# Exploring a minibinder against primosomal replication protein N

The starting design is a helical minibinder of 67 residues that rests against the strands and a loop of primosomal replication protein N from Alcaligenaceae. Every structure and binding outcome here comes from computation, with nothing measured experimentally.

Target sequence: MNRVQLRLLLSEVQPLRYTPAGLSVLDLVLRHQSEVIEAAHPRQLDFELEARAIGEVAEALSRLELGSFIEVEGFLNSTRKDSRRLILHIQRFTVVASNSIIV

Starting binder: GMSSREKLLEYLRKKVEYYREDEDYVLSAGEYAEFIRKMREVIKREFPEEADKIKNGEDLYEFVESQ

Backbone model:
Amino acid sequence: MNRVQLRLLLSEVQPLRYTPAGLSVLDLVLRHQSEVIEAAHPRQLDFELEARAIGEVAEALSRLELGSFIEVEGFLNSTRKDSRRLILHIQRFTVVASNSIIV
Amino acid sequence: GMSSREKLLEYLRKKVEYYREDEDYVLSAGEYAEFIRKMREVIKREFPEEADKIKNGEDLYEFVESQ
Repeated sequence: MNRVQLRLLLSEVQPLRYTPAGLSVLDLVLRHQSEVIEAAHPRQLDFELEARAIGEVAEALSRLELGSFIEVEGFLNSTRKDSRRLILHIQRFTVVASNSIIV
Repeated sequence: GMSSREKLLEYLRKKVEYYREDEDYVLSAGEYAEFIRKMREVIKREFPEEADKIKNGEDLYEFVESQ
């Protein structure tokens, strides 16, 4: 099982690229901010995540404004063989209507 | 021997298979356009009418697979 679900801010988006078959590829940087409880203690989370989308998902993401708040589902993989650097592969997303800026 | 058409199709099938297997092989918009232009030129030598129908990578792959 390799399934990731996160709420993220669209921080950086590269220009669309293409496979030789014409499949759209989008590379992005996303930011996550939240609070969780770990071992009975609150913990603030704030990090950036490299991501990639392909096909229709890539095209749809490329049309979003920076700072858009999205909920994504996908999987993690390394950036290349033997790398500890991870990238999120986005399989689907929805735009979150309100910014959970309440905090 | 193989005919010049058969040699071209074998070359194209190997190219298509190689690119399909290499998920990290991505092109900028300019590089992609040049790739399609070059492939159309190569195909036009043996399949001039079919080459005119190839506008993008999807058309290219469909052509190769349909042969």

A binder loop carrying Asp24, Tyr25, Val26 and Leu27 runs along target residues 17 to 20 and reaches target Val25 and Arg52. The binder's Tyr32 and Phe35 in helix 2, with Glu58 and Tyr61 in helix 4, meet target Tyr18 and the Pro20-Ala21-Gly22 turn.

Each mutant is built on the running best, initially the starting design, and compared with it. Residues belong to the binder unless marked as the target's.

## Tyr25Phe

Tyr25, in the loop, rests against target Pro20. What happens without its hydroxyl?

Result: The change is predicted to be neutral and is not kept. Phenylalanine makes the same contact, suggesting that the ring is what counts.

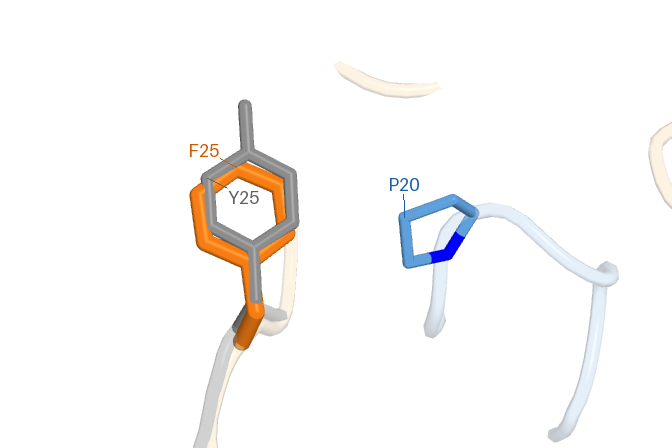
Tyr25Phe beside target Pro20, with the old side chain gray, the new one orange and target residues blue. Each close-up shows one of several predicted models, with close polar atoms joined by dashes; the discussion ignores those that don't recur across predictions.

## Gly57Lys

Gly57, in helix 4, grazes target Pro20, Ala21 and Gly22. How does a long, charged side chain fare here?

Result: Computed binding goes down sharply, and no reliable pose emerges. The target's turn may sit too close to leave room for lysine.

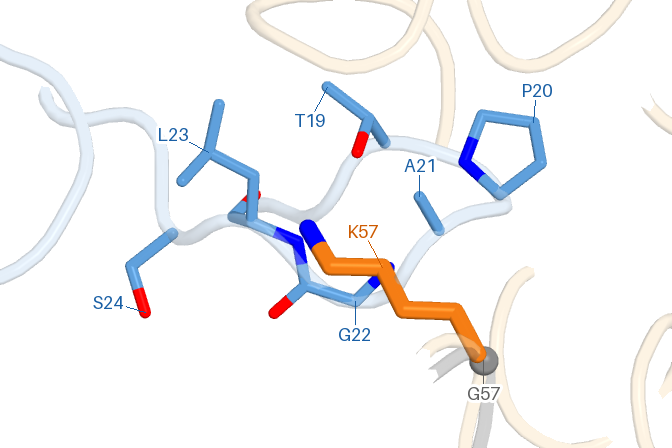
Gly57Lys laid onto the earlier pose, with target residues Thr19 through Ser24.

## Ser28Ala

Ser28, in the loop, only brushes target Arg17 and Tyr18. Does its hydroxyl matter?

Result: The change is predicted to be strongly deleterious, leaving the binder's placement uncertain. Such light contacts do not explain this, though serine may stabilize the start of helix 2.

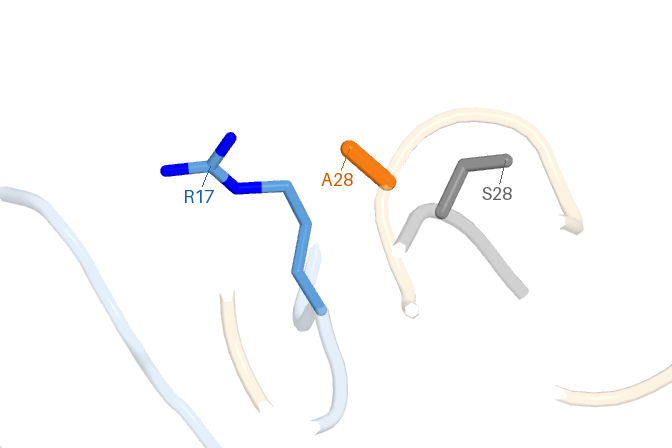
Ser28Ala laid onto the earlier pose, near target Arg17.

## Ala29Asp

Ala29, in helix 2, lies just within reach of target Leu16 and Tyr18. What does an acidic side chain do here?

Result: Predicted binding is reduced. Aspartate presses against target Tyr18, where partly shielding its charge from water may cost more than the contact returns.

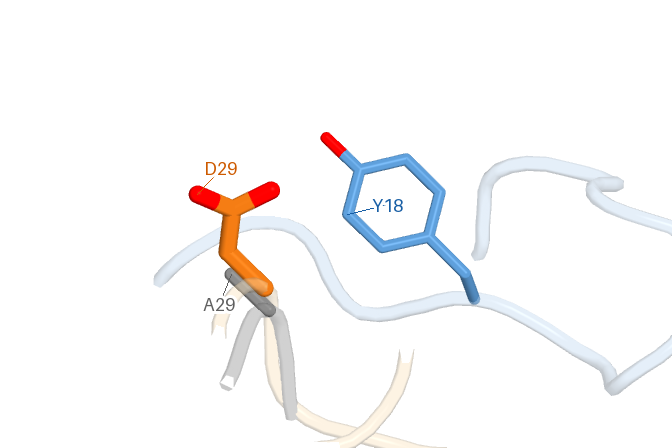
Ala29Asp beside target Tyr18.

## Phe35Val

Phe35, in helix 2, leans on target Pro20. Can a smaller hydrophobic residue take its place?

Result: The change is expected to reduce affinity. Valine makes no lasting target contact, probably because it cannot reach the proline as the broad nonpolar ring does.

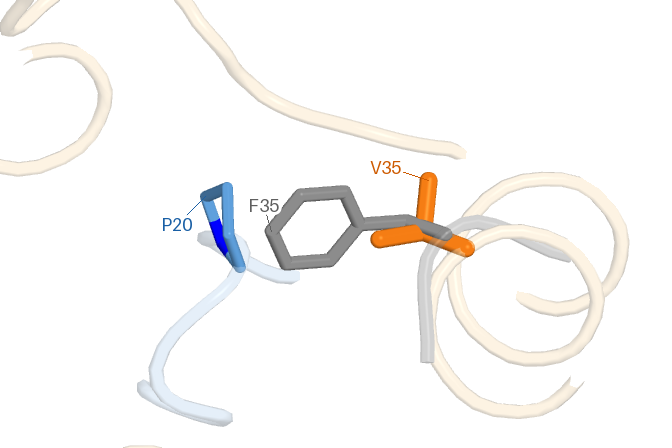
Phe35Val with target Pro20.

## Tyr61Leu

Tyr61, in helix 4, covers target Ala21. How does leucine compare?

Result: Predicted binding is essentially unchanged, and tyrosine stays. Leucine only skims target Ala21, so close aromatic packing appears dispensable here.

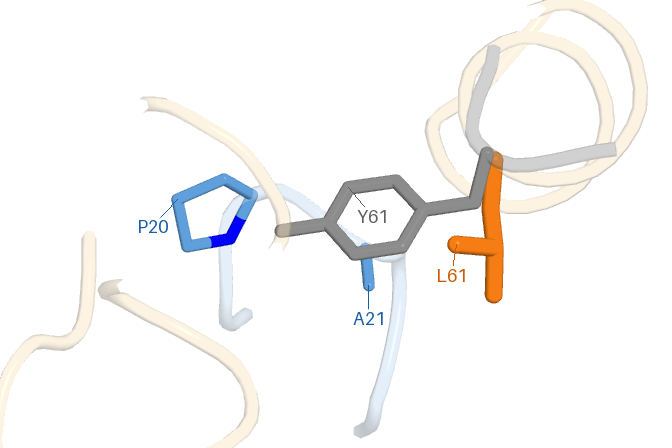
Tyr61Leu near target Pro20 and Ala21.

## Glu58Asp

Glu58, in helix 4, shares a backbone-to-backbone hydrogen bond with target Ala21. What follows from shortening its side chain?

Result: The change is predicted to impair binding. The bond survives and Leu27 gains contact with target Pro20, so the contacts offer no explanation. Aspartate's weaker preference for helices might contribute.

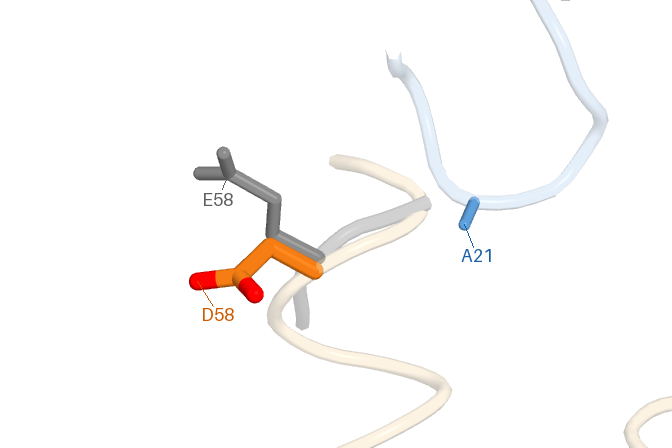
Glu58Asp beside target Ala21.

## Asp24Glu

Asp24, in the loop, forms a salt bridge with target Arg52. What if the acid is one carbon longer?

Result: Computed binding stays about level, and aspartate is retained. Glutamate loses the bridge and just grazes target Thr79, implying that this bridge contributes little.

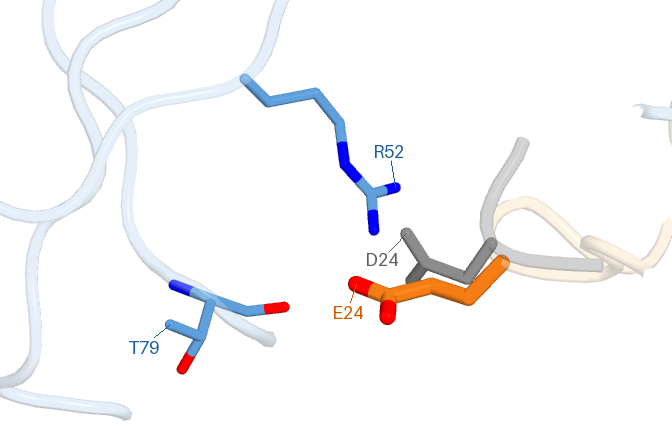
Asp24Glu with target Arg52 and Thr79.

## Gly57Leu

Gly57 lightly touches target Pro20, Ala21 and Gly22. Does a hydrophobic side chain suit this spot?

Result: Predicted binding is greatly reduced, with no dependable pose. Leucine is uncharged, which points toward size as the difficulty.

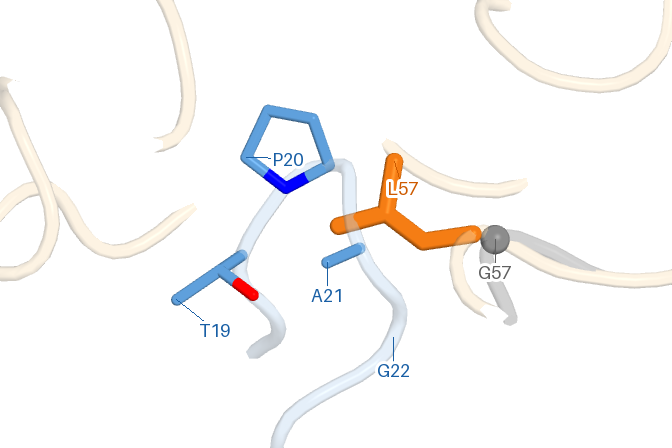
Gly57Leu laid onto the earlier pose, with target Thr19 through Gly22.

## Gly57Val

Valine is more compact than leucine. Can it replace Gly57 beside the same target turn?

Result: The change is expected to reduce affinity severely, and the model settles on no trustworthy arrangement. Branching next to the backbone probably crowds the turn too.

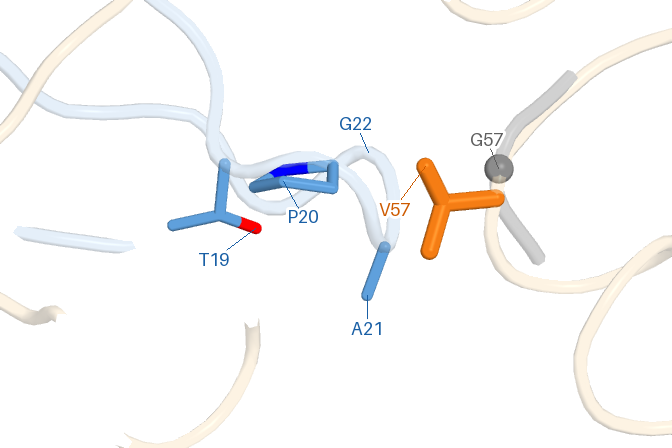
Gly57Val laid onto the earlier pose, with target Thr19 through Gly22.

## Gly57Ala

Alanine adds just a methyl group where Gly57 meets the target's turn. What difference does that make?

Result: Computed binding again falls steeply, without a convincing pose. Together, these substitutions suggest that position 57 has no space for a side chain, or needs a backbone shape that glycine allows.

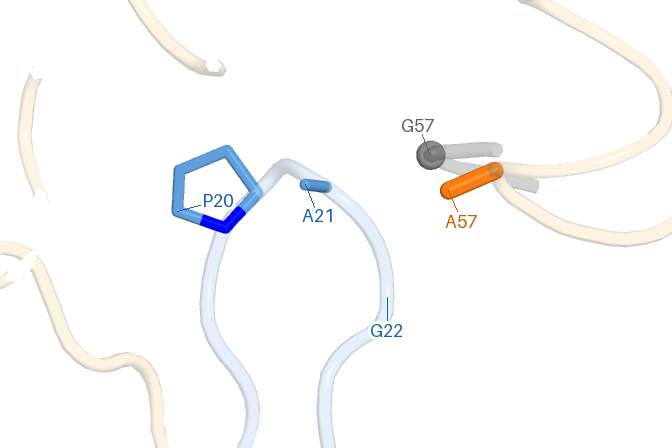
Gly57Ala beside target Pro20, Ala21 and Gly22.

## Glu21Phe

Glu21, in the loop, has no persistent contact with the target. What does an aromatic ring do in its place?

Result: The change is predicted to improve binding greatly, and this mutant becomes the running best. Phe21 nestles against target Thr19, Leu23 and Ile54 and makes a hydrogen bond to target Arg52 involving the backbone. Glu23 gains salt bridges with target Arg17 and Arg52, although it also approaches the like-charged target Asp27. The ring likely anchors the loop on a largely nonpolar patch that glutamate left unused.

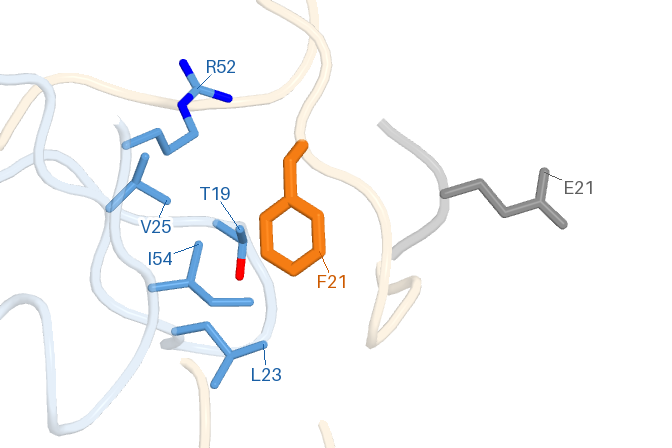
Glu21Phe, with the old binder laid onto the new pose, among target Thr19, Leu23, Val25, Arg52 and Ile54.

## Leu27Met

In the running best, loop residue Leu27 pairs its backbone with target Tyr18 and contacts target Pro20. How does flexible methionine behave here?

Result: Predicted binding drops substantially. Methionine keeps both interactions, but Phe21 loses its contact with target Thr19 and its bond to target Arg52, while Glu23 loses its bridge to target Arg17. New contacts from Arg20 and Glu23 apparently cannot compensate. Leucine's shape may hold the loop in position.

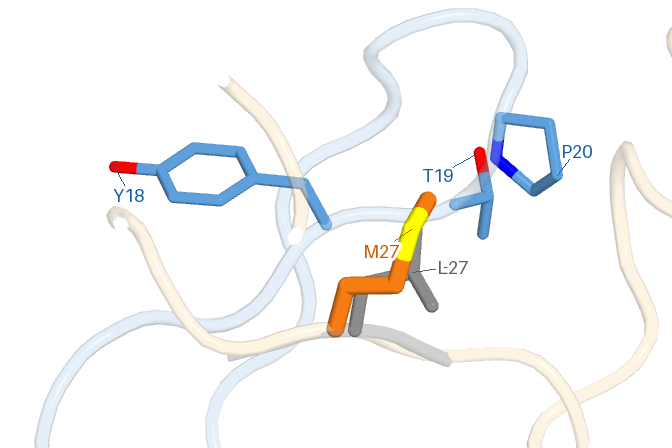
Leu27Met with target Tyr18, Thr19 and Pro20.

## Glu58Lys

Glu58 bonds to target Ala21 backbone to backbone. What does reversing its charge do?

Result: The change is expected to enhance affinity, and it joins Phe21 in the running best. The same hydrogen bond remains, so the contacts do not reveal why. A long, helix-friendly side chain without negative charge may suit the site, which would also fit the aspartate result.

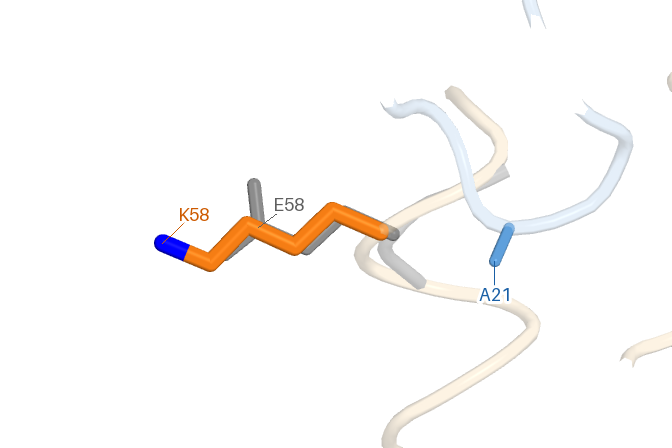
Glu58Lys beside target Ala21.

## Phe21Tyr

Phe21 now touches target Thr19, Leu23, Val25 and Ile54 and bonds to target Arg52. What does adding a hydroxyl bring?

Result: The change is predicted to be highly deleterious. Of those partners, tyrosine retains only target Leu23. The patch probably has neither room nor a bonding partner for the polar tip.

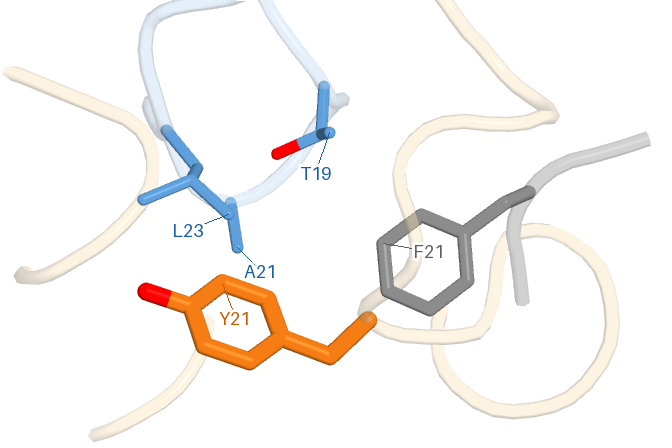
Phe21Tyr, with the old binder laid onto the new pose, near target Thr19, Ala21 and Leu23.

## Val26Ala

Val26, in the loop, sits against target Arg17 and Val25. What happens when it is trimmed?

Result: Computed binding goes down by a wide margin. Alanine keeps those contacts and adds others with target Arg17, Tyr18 and Thr19, and Arg20 and Glu23 also gain interactions. However, Phe21 loses target Thr19, Val25 and Arg52. Valine may act as a spacer that keeps the ring seated.

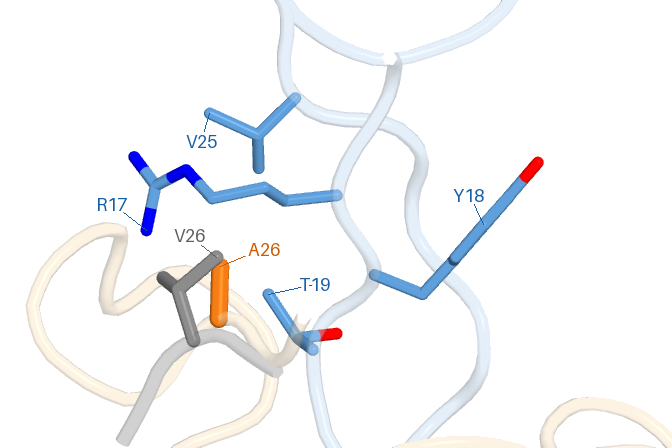
Val26Ala with target Arg17, Tyr18, Thr19 and Val25.

## Arg20Ala

Arg20, in the loop, makes only glancing contact with target Thr19. Does its long side chain play a part?

Result: Predicted binding is reduced. Ala20 gains hydrogen bonds to target Thr19 and Ala21, and Tyr19, Phe21 and Asp24 find new partners. Yet Val16 leaves target Ala21, and Phe21 leaves target Thr19 and Val25. The loop seems to rearrange at the ring's expense.

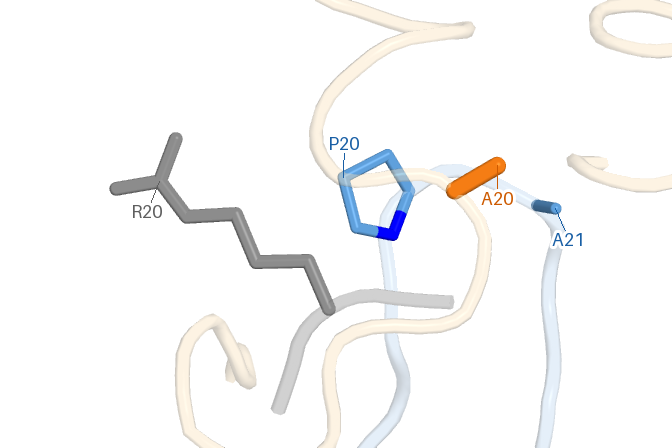
Arg20Ala, with the old binder laid onto the new pose, near target Pro20 and Ala21.

## Phe35His

Phe35 lies against target Pro20. Can a smaller, more polar ring do the same job?

Result: The change is predicted to impair binding severely. Histidine still meets the proline, but Val16 loses target Ala21, and Phe21 loses target Thr19 and Val25. Together with the valine result, this suggests that position 35 needs both bulk and nonpolar character.

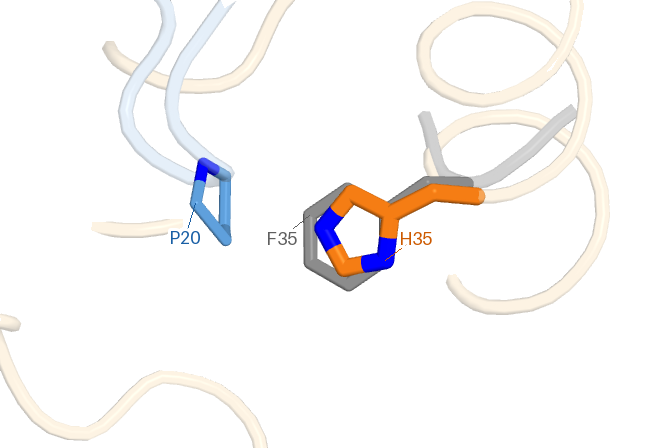
Phe35His beside target Pro20.

## Lys7Glu

Lys7, in helix 1, makes no regular target contact. What does a charge reversal do here?

Result: The change is predicted to be neutral and is not adopted. Glutamate also stays clear of the target, which likely explains the indifference.

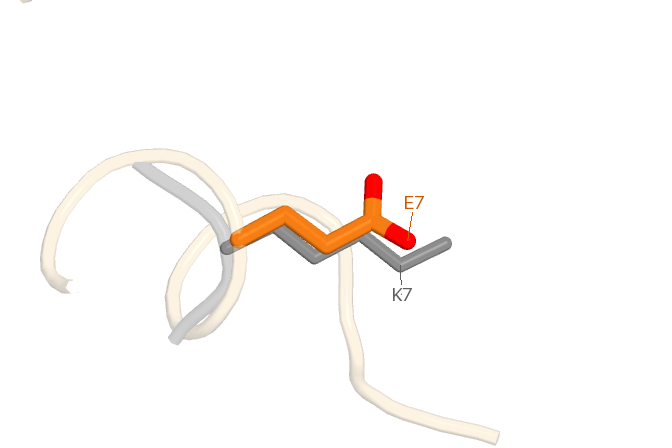
Lys7Glu, with no target residue close enough to be drawn.

## The overall best design

The best design carries Glu21Phe and Glu58Lys. Its predicted binding is far better than that of the start, and its interface is modelled with confidence.

Final binder: GMSSREKLLEYLRKKVEYYRFDEDYVLSAGEYAEFIRKMREVIKREFPEEADKIKNGKDLYEFVESQ

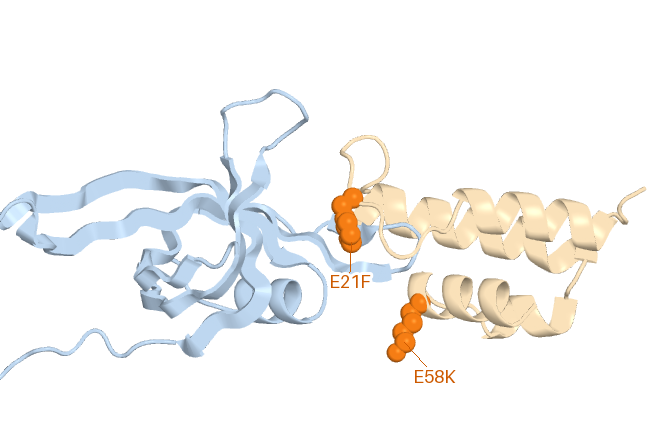
The whole final complex, with the target pale blue, the binder pale orange and side chains that differ from the start as orange spheres.

## What this target wants from a binder

The predictions favor phenylalanine at binder position 21, covering target Thr19, Leu23, Val25 and Ile54, with acidic Glu23 bridging target Arg17 and Arg52. Keeping Arg20, Val26 and Leu27 appears to hold that ring in place, while Leu27's backbone pairs with target Tyr18.

Around the target's Pro20-Ala21-Gly22 turn, they favor glycine at 57, a large nonpolar ring at 35 and lysine over an acid at 58. Ser28 is worth preserving, and alanine is preferred to aspartate at 29. Positions 7, 24, 25 and 61 tolerate the substitutions tried.

The main things to avoid are a side chain at 57, a polar ring at 21 or 35, and loop changes that unseat Phe21, since even those that add contacts elsewhere are predicted to weaken binding.